User: The target is the DNA repair protein RecO from Candidatus Woesebacteria: MSRSSFSTEGIVLARKNYGEADRLLTIFSRHYGKIFLLAKGVRKPKSRKRGHIEIFSRVRFSFAKNDNFVLMNEAELIDSYQQIRTNLKKATLSYYFVEVITKIIPGEEKHEELYNKLIEYLQHLKSSSKLKLLRLNFVEEVLVLLGYWPRGKVFMDADRVLDAVLERQINSKRVGEKILH

The starting design is a 93-residue minibinder: MSEKERSKRLKKILEKKFDKALDSDNFDKVFRVMFELADFAGFNFSDEALELFLRMLDSAFDHDFIDSKDFLKFIERLFDRLVDNDIDEDDEE

Where do they meet?

Advisor: The binder's third and fourth helices cover a patch around target Leu88, Tyr95 and Tyr96, bordered by charged residues. All structures and binding outcomes here are computed rather than measured. Each trial changes the reference, meaning the best binder so far.

User: Will RecO be bound less tightly after Leu54→Asn, Phe61→Ile and Asp64→Pro?

Advisor: Yes, less tightly by prediction, so the reference stays. Originally, Phe61 rests against target Ile55, Tyr95 and Glu99, Leu54 grazes the surface, and Asp64 has no steady partner. The variant cannot be placed reliably, so its contacts offer no explanation.

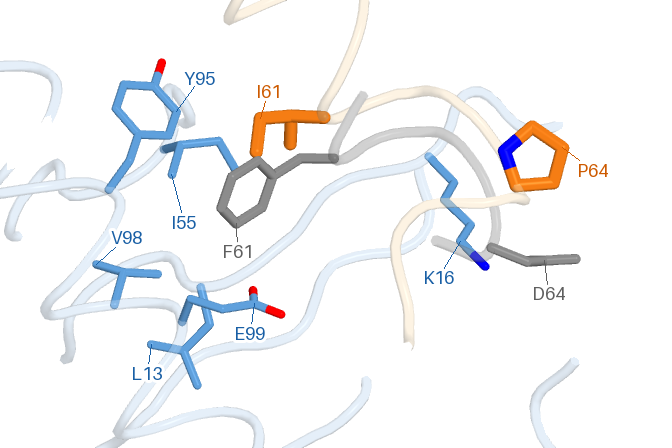
Phe61→Ile and Asp64→Pro near target Ile55, Tyr95 and Glu99, with old side chains gray, new ones orange and target residues blue. Each close-up shows one of several predicted models, with close polar atoms joined by dashes; the text follows the consensus of the predictions, so the two can differ.

User: Do Asp62→Glu, Lys69→Leu and Lys73→Arg give better affinity than the reference has?

Advisor: Yes, better predicted affinity, and all three are kept. The longer Glu62 forms a salt bridge with target Arg15. Leu69 gives up lysine's bridge to target Glu167 but lies against Leu166, Glu167 and Ile170, while Arg73 bridges both target Asp163 and Glu167. This division of packing and charge pairing may help, though no change is isolated.

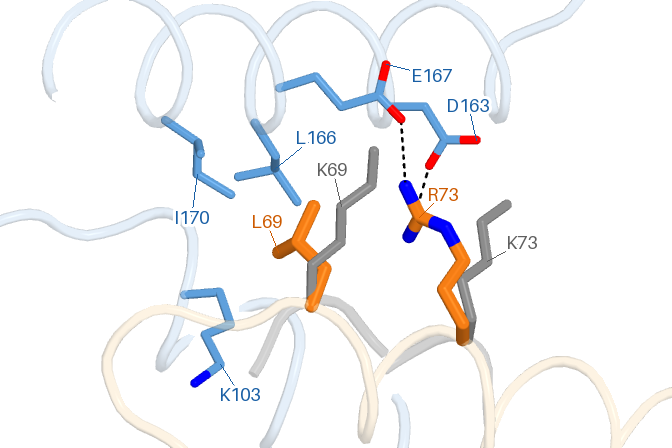
Lys69→Leu and Lys73→Arg beside target Asp163, Leu166, Glu167 and Ile170.

User: Does combining Asp58→Ser, Phe65→Met and Leu82→Ala improve binding, or is it a liability?

Advisor: It's a large predicted liability, and is dropped. Ser58 loses aspartate's salt bridge to target Arg15, and Ala82 loses leucine's packing against target Leu88, Lys89 and Thr92. Either loss could matter; position 65 has little contact in either form.

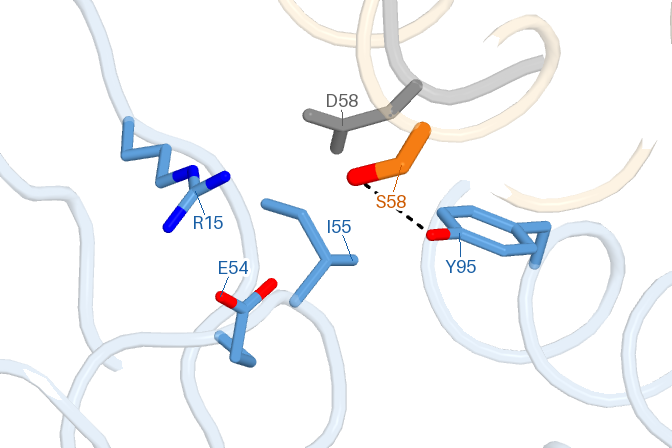
Asp58→Ser with target Arg15, Glu54, Ile55 and Tyr95.

User: Does the variant with Asp67→Met, Glu76→Arg and Phe79→Tyr weaken or strengthen the association?

Advisor: It weakens it in the model, so the reference stands. Arg76 trades a bridge to target Arg135 for bridges to Asp159 and Asp163, Tyr79 adds a hydrogen bond to target Leu131's backbone, and Met67 finds no steady partner. Losses elsewhere may outweigh the gains, including binder Ile75's packing against target Tyr95.

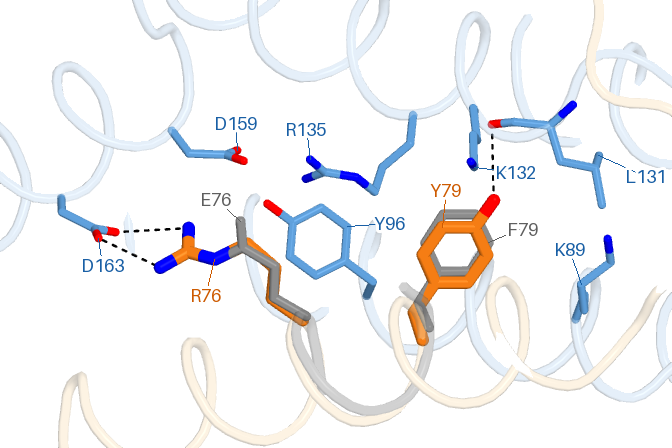
Phe79→Tyr and Glu76→Arg among target Leu131, Arg135, Asp159 and Asp163.

User: What would you expect Phe61→Ile, Ile66→Met and Asp84→Tyr to do to binding?

Advisor: I would expect them to strengthen it, and they enter the reference. Ile61 keeps target Ile55 and Tyr95 while exchanging Val98 and Glu99 for Ala14. Met66 only brushes the target, and Tyr84 loses aspartate's bridge to target Lys132. Binder Leu54 and Asp58 gain packing, suggesting that the third helix settles better.

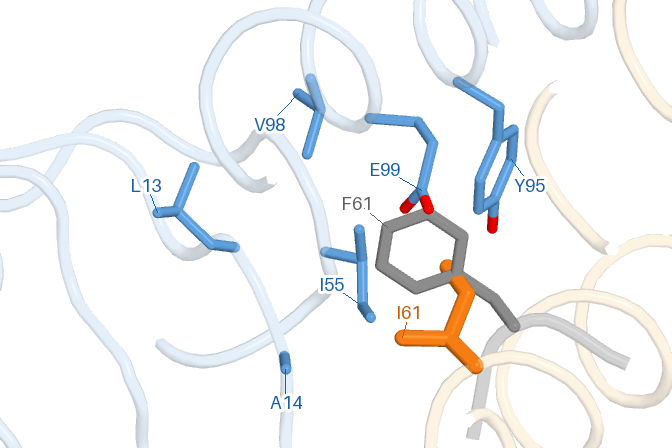
Phe61→Ile with target Ala14, Ile55, Tyr95, Val98 and Glu99.

User: Will RecO be held less tightly after Ala41→Val and Glu76→Gly?

Advisor: No, more tightly by prediction, and both carry forward. Val41 reaches target Leu88, where alanine has no steady contact in the reference. Gly76 gives up most contact with target Tyr96 but removes a negative charge near Asp159 and Asp163. Added packing, reduced repulsion or both could be responsible.

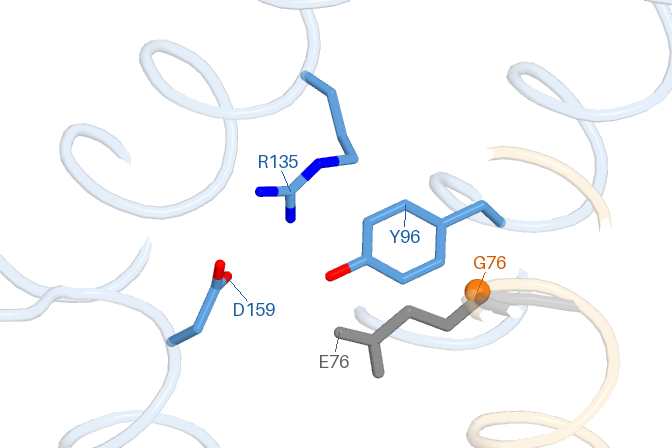
Glu76→Gly near target Tyr96, Arg135 and Asp159.

User: Does Ile75→Leu give better affinity than the reference has?

Advisor: Yes, better computed affinity, making this the new reference. Leu75 retains target Tyr95 and Tyr96 and exchanges Thr92 for Glu99, while binder Met66 gains a backbone hydrogen bond to target Lys103. Leucine branches farther from the backbone, which may suit both the helix and this aromatic surface.

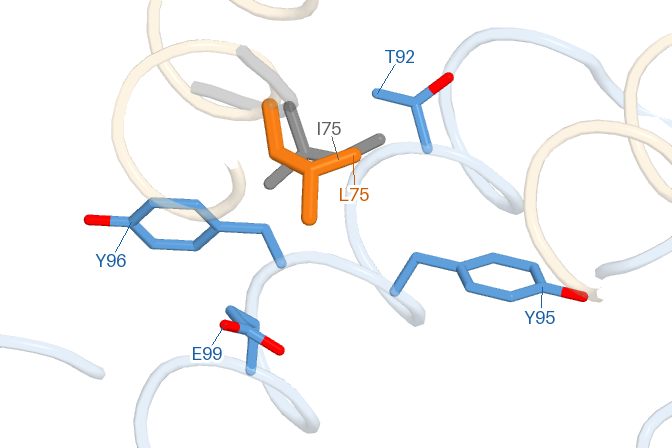
Ile75→Leu against target Thr92, Tyr95, Tyr96 and Glu99.

User: Do Asp39→Glu and Tyr84→Glu improve binding, or are they a liability?

Advisor: They're a predicted liability, and neither is kept. Position 39 has no steady contact either way, and position 84 still only skims target Lys132. Binder Met66 loses its bond to target Lys103, but the local contacts explain little.

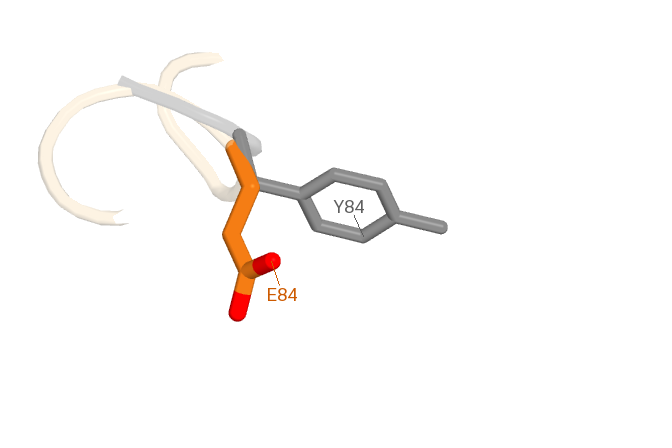
Tyr84→Glu, with no target residue close enough to draw.

User: Does Leu54→Phe weaken or strengthen the association?

Advisor: It greatly weakens the modelled association, so leucine stays. The ring keeps leucine's contact with target Arg85 and adds Ala91 and Tyr95. More contact is not necessarily a better fit: the bulk may crowd the helix, although the contacts don't establish that.

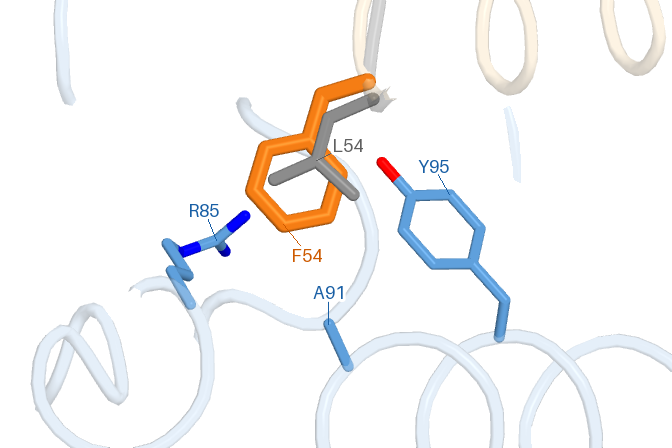
Leu54→Phe beside target Arg85, Ala91 and Tyr95.

User: What should Leu57→Phe, Ile61→Leu and Glu62→Pro do to binding, if anything?

Advisor: They are expected to weaken it sharply, and are discarded. Position 57 still meets target Tyr95, but Leu61 loses target Ala14 and Ile55. In the reference, Glu62 lies against target Lys16 and hydrogen-bonds to Asn17's backbone; proline does neither here and may distort the helix.

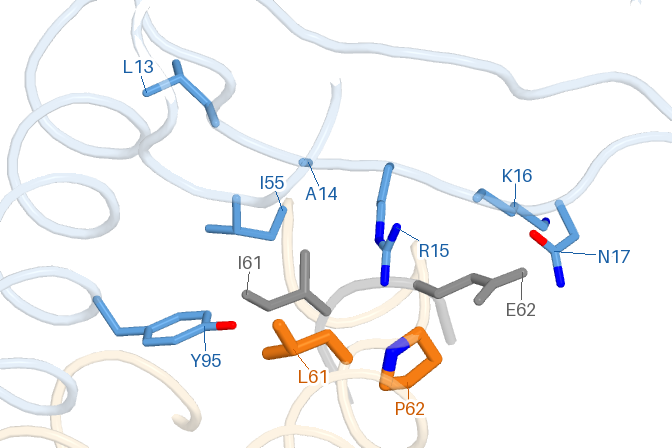
Ile61→Leu and Glu62→Pro near target Ala14, Lys16, Asn17, Ile55 and Tyr95.

User: Will RecO be bound less tightly after Lys8→Arg, Gly42→His and Leu54→Phe?

Advisor: Yes, less tightly in the prediction, leaving the reference unchanged. Arg8 and His42 have no steady partners. Phe54 exchanges target Arg85 for Ala91 and Tyr95, and binder Ile61 loses target Ile55. Given its effect alone, Phe54 is the likeliest cause.

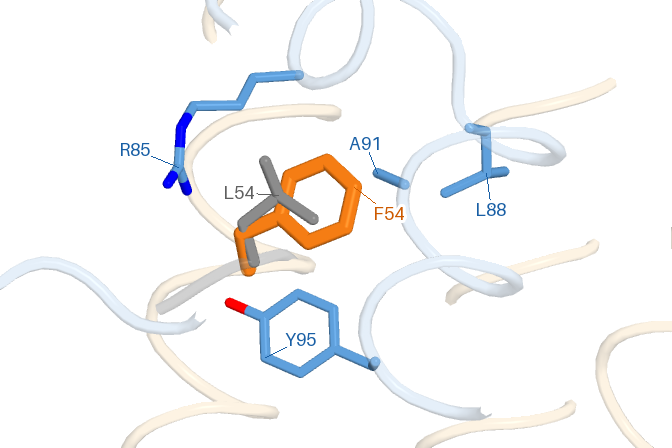
Leu54→Phe with target Arg85, Leu88, Ala91 and Tyr95.

User: Does Gly42→His alone give better affinity than the reference has?

Advisor: No, about equal predicted affinity, so glycine remains. Both residues only graze target Leu88, suggesting that this edge position tolerates a larger side chain without benefiting.

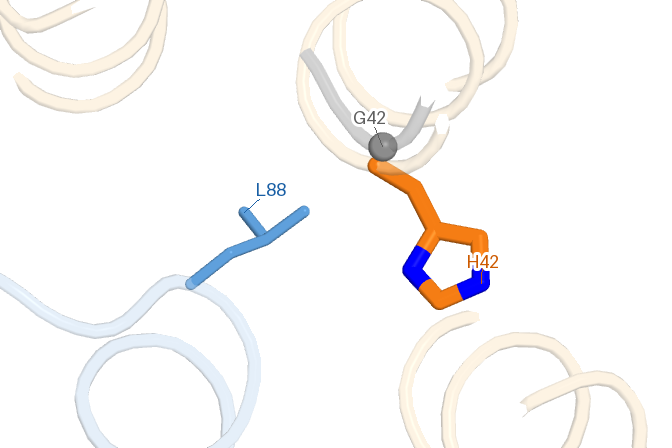
Gly42→His beside target Leu88.

User: Does pairing Leu54→Phe with Leu57→Ile improve binding, or is it a liability?

Advisor: It's a severe liability in the model, and is not adopted. Ile57 meets target Tyr95 as leucine does, while Phe54 again extends from target Arg85 onto Ala91 and Tyr95. Reshaping its neighbor apparently fails to accommodate the ring.

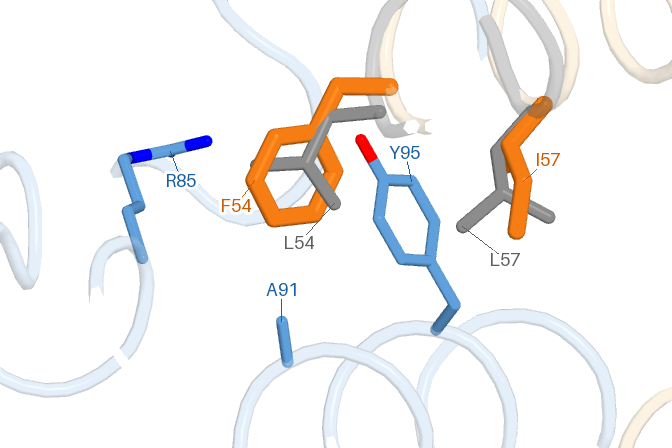
Leu54→Phe and Leu57→Ile against target Arg85, Ala91 and Tyr95.

User: Does Glu62→Pro by itself weaken or strengthen the association?

Advisor: It greatly weakens the predicted association, so glutamate stays. Proline still touches target Lys16 but loses the hydrogen bond to Asn17's backbone. Lacking an amide hydrogen, it may also unsettle the binder's helix.

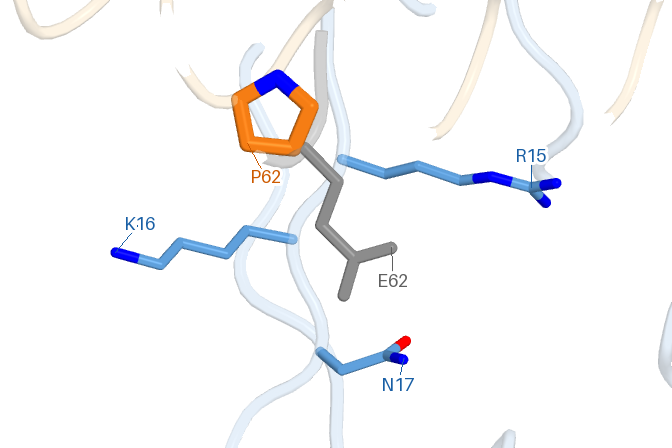
Glu62→Pro near target Arg15, Lys16 and Asn17.

User: What would you expect Leu57→Ile, Glu62→Asp and Asp88→Gly to do to binding?

Advisor: I would expect much weaker binding, so the reference holds. Ile57 keeps target Tyr95, but the shorter Asp62 loses the bond to target Asn17. Gly88 forfeits aspartate's packing against target Lys130 and Lys132 and its hydrogen bonds to the backbone of Lys132 and Leu133. Both losses plausibly contribute.

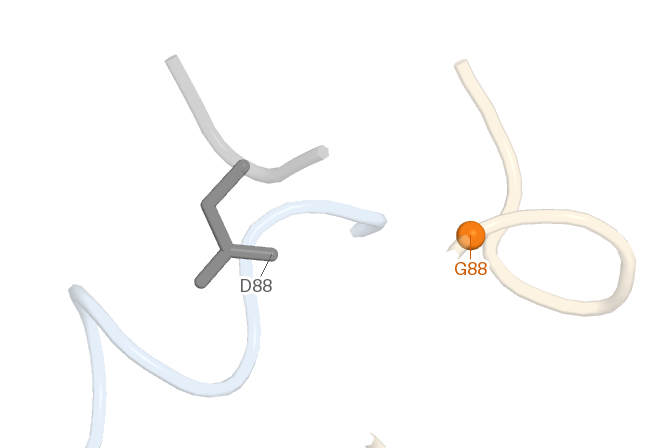
Asp88→Gly, with the old binder laid onto the new pose and no target residue close enough to draw.

User: Which design is best overall?

Advisor: The reference carrying Ala41→Val, Phe61→Ile, Asp62→Glu, Ile66→Met, Lys69→Leu, Lys73→Arg, Ile75→Leu, Glu76→Gly and Asp84→Tyr: MSEKERSKRLKKILEKKFDKALDSDNFDKVFRVMFELADFVGFNFSDEALELFLRMLDSAIEHDFMDSLDFLRFLGRLFDRLVYNDIDEDDEE

Its predicted binding is far better than the starting design's, and its interface is confidently modelled.

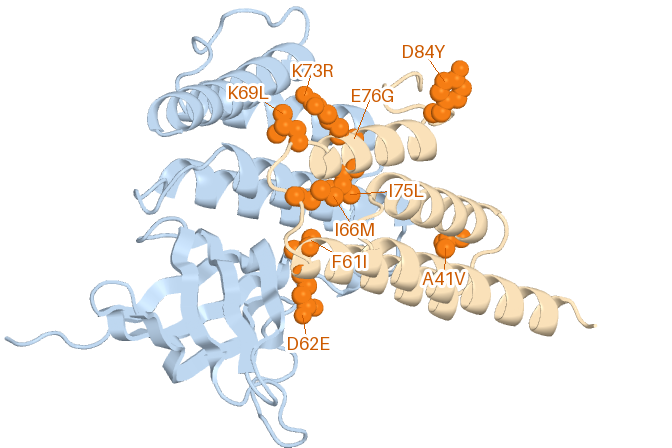
The final complex, with the target pale blue, the binder pale orange and side chains that differ from the start as orange spheres.

User: What does this target want from a binder?

Advisor: The predictions favor a hydrophobic center: binder Leu57, Ile61, Leu72 and Leu75 around target Tyr95 and Tyr96, binder Val41 and Leu82 on target Leu88, and binder Phe79 by target Leu93 and Leu131. At the edge, they favor binder Leu69 against target Leu166 and Ile170, and Arg73 opposite target Asp163 and Glu167. Acidic binder residues supply other anchors: Asp58 for target Arg15, Glu62 for target Asn17's backbone, and Asp88 for the target backbone at Lys132 and Leu133. Of the retained changes, only Leu75 is tested alone.

In the binder, the predictions argue against phenylalanine at 54 and proline at 62. Less certainly, since those changes come in groups, they also disfavor shortening residues 58, 62, 82 or 88, or leaving an acid at 76 near target Asp159 and Asp163.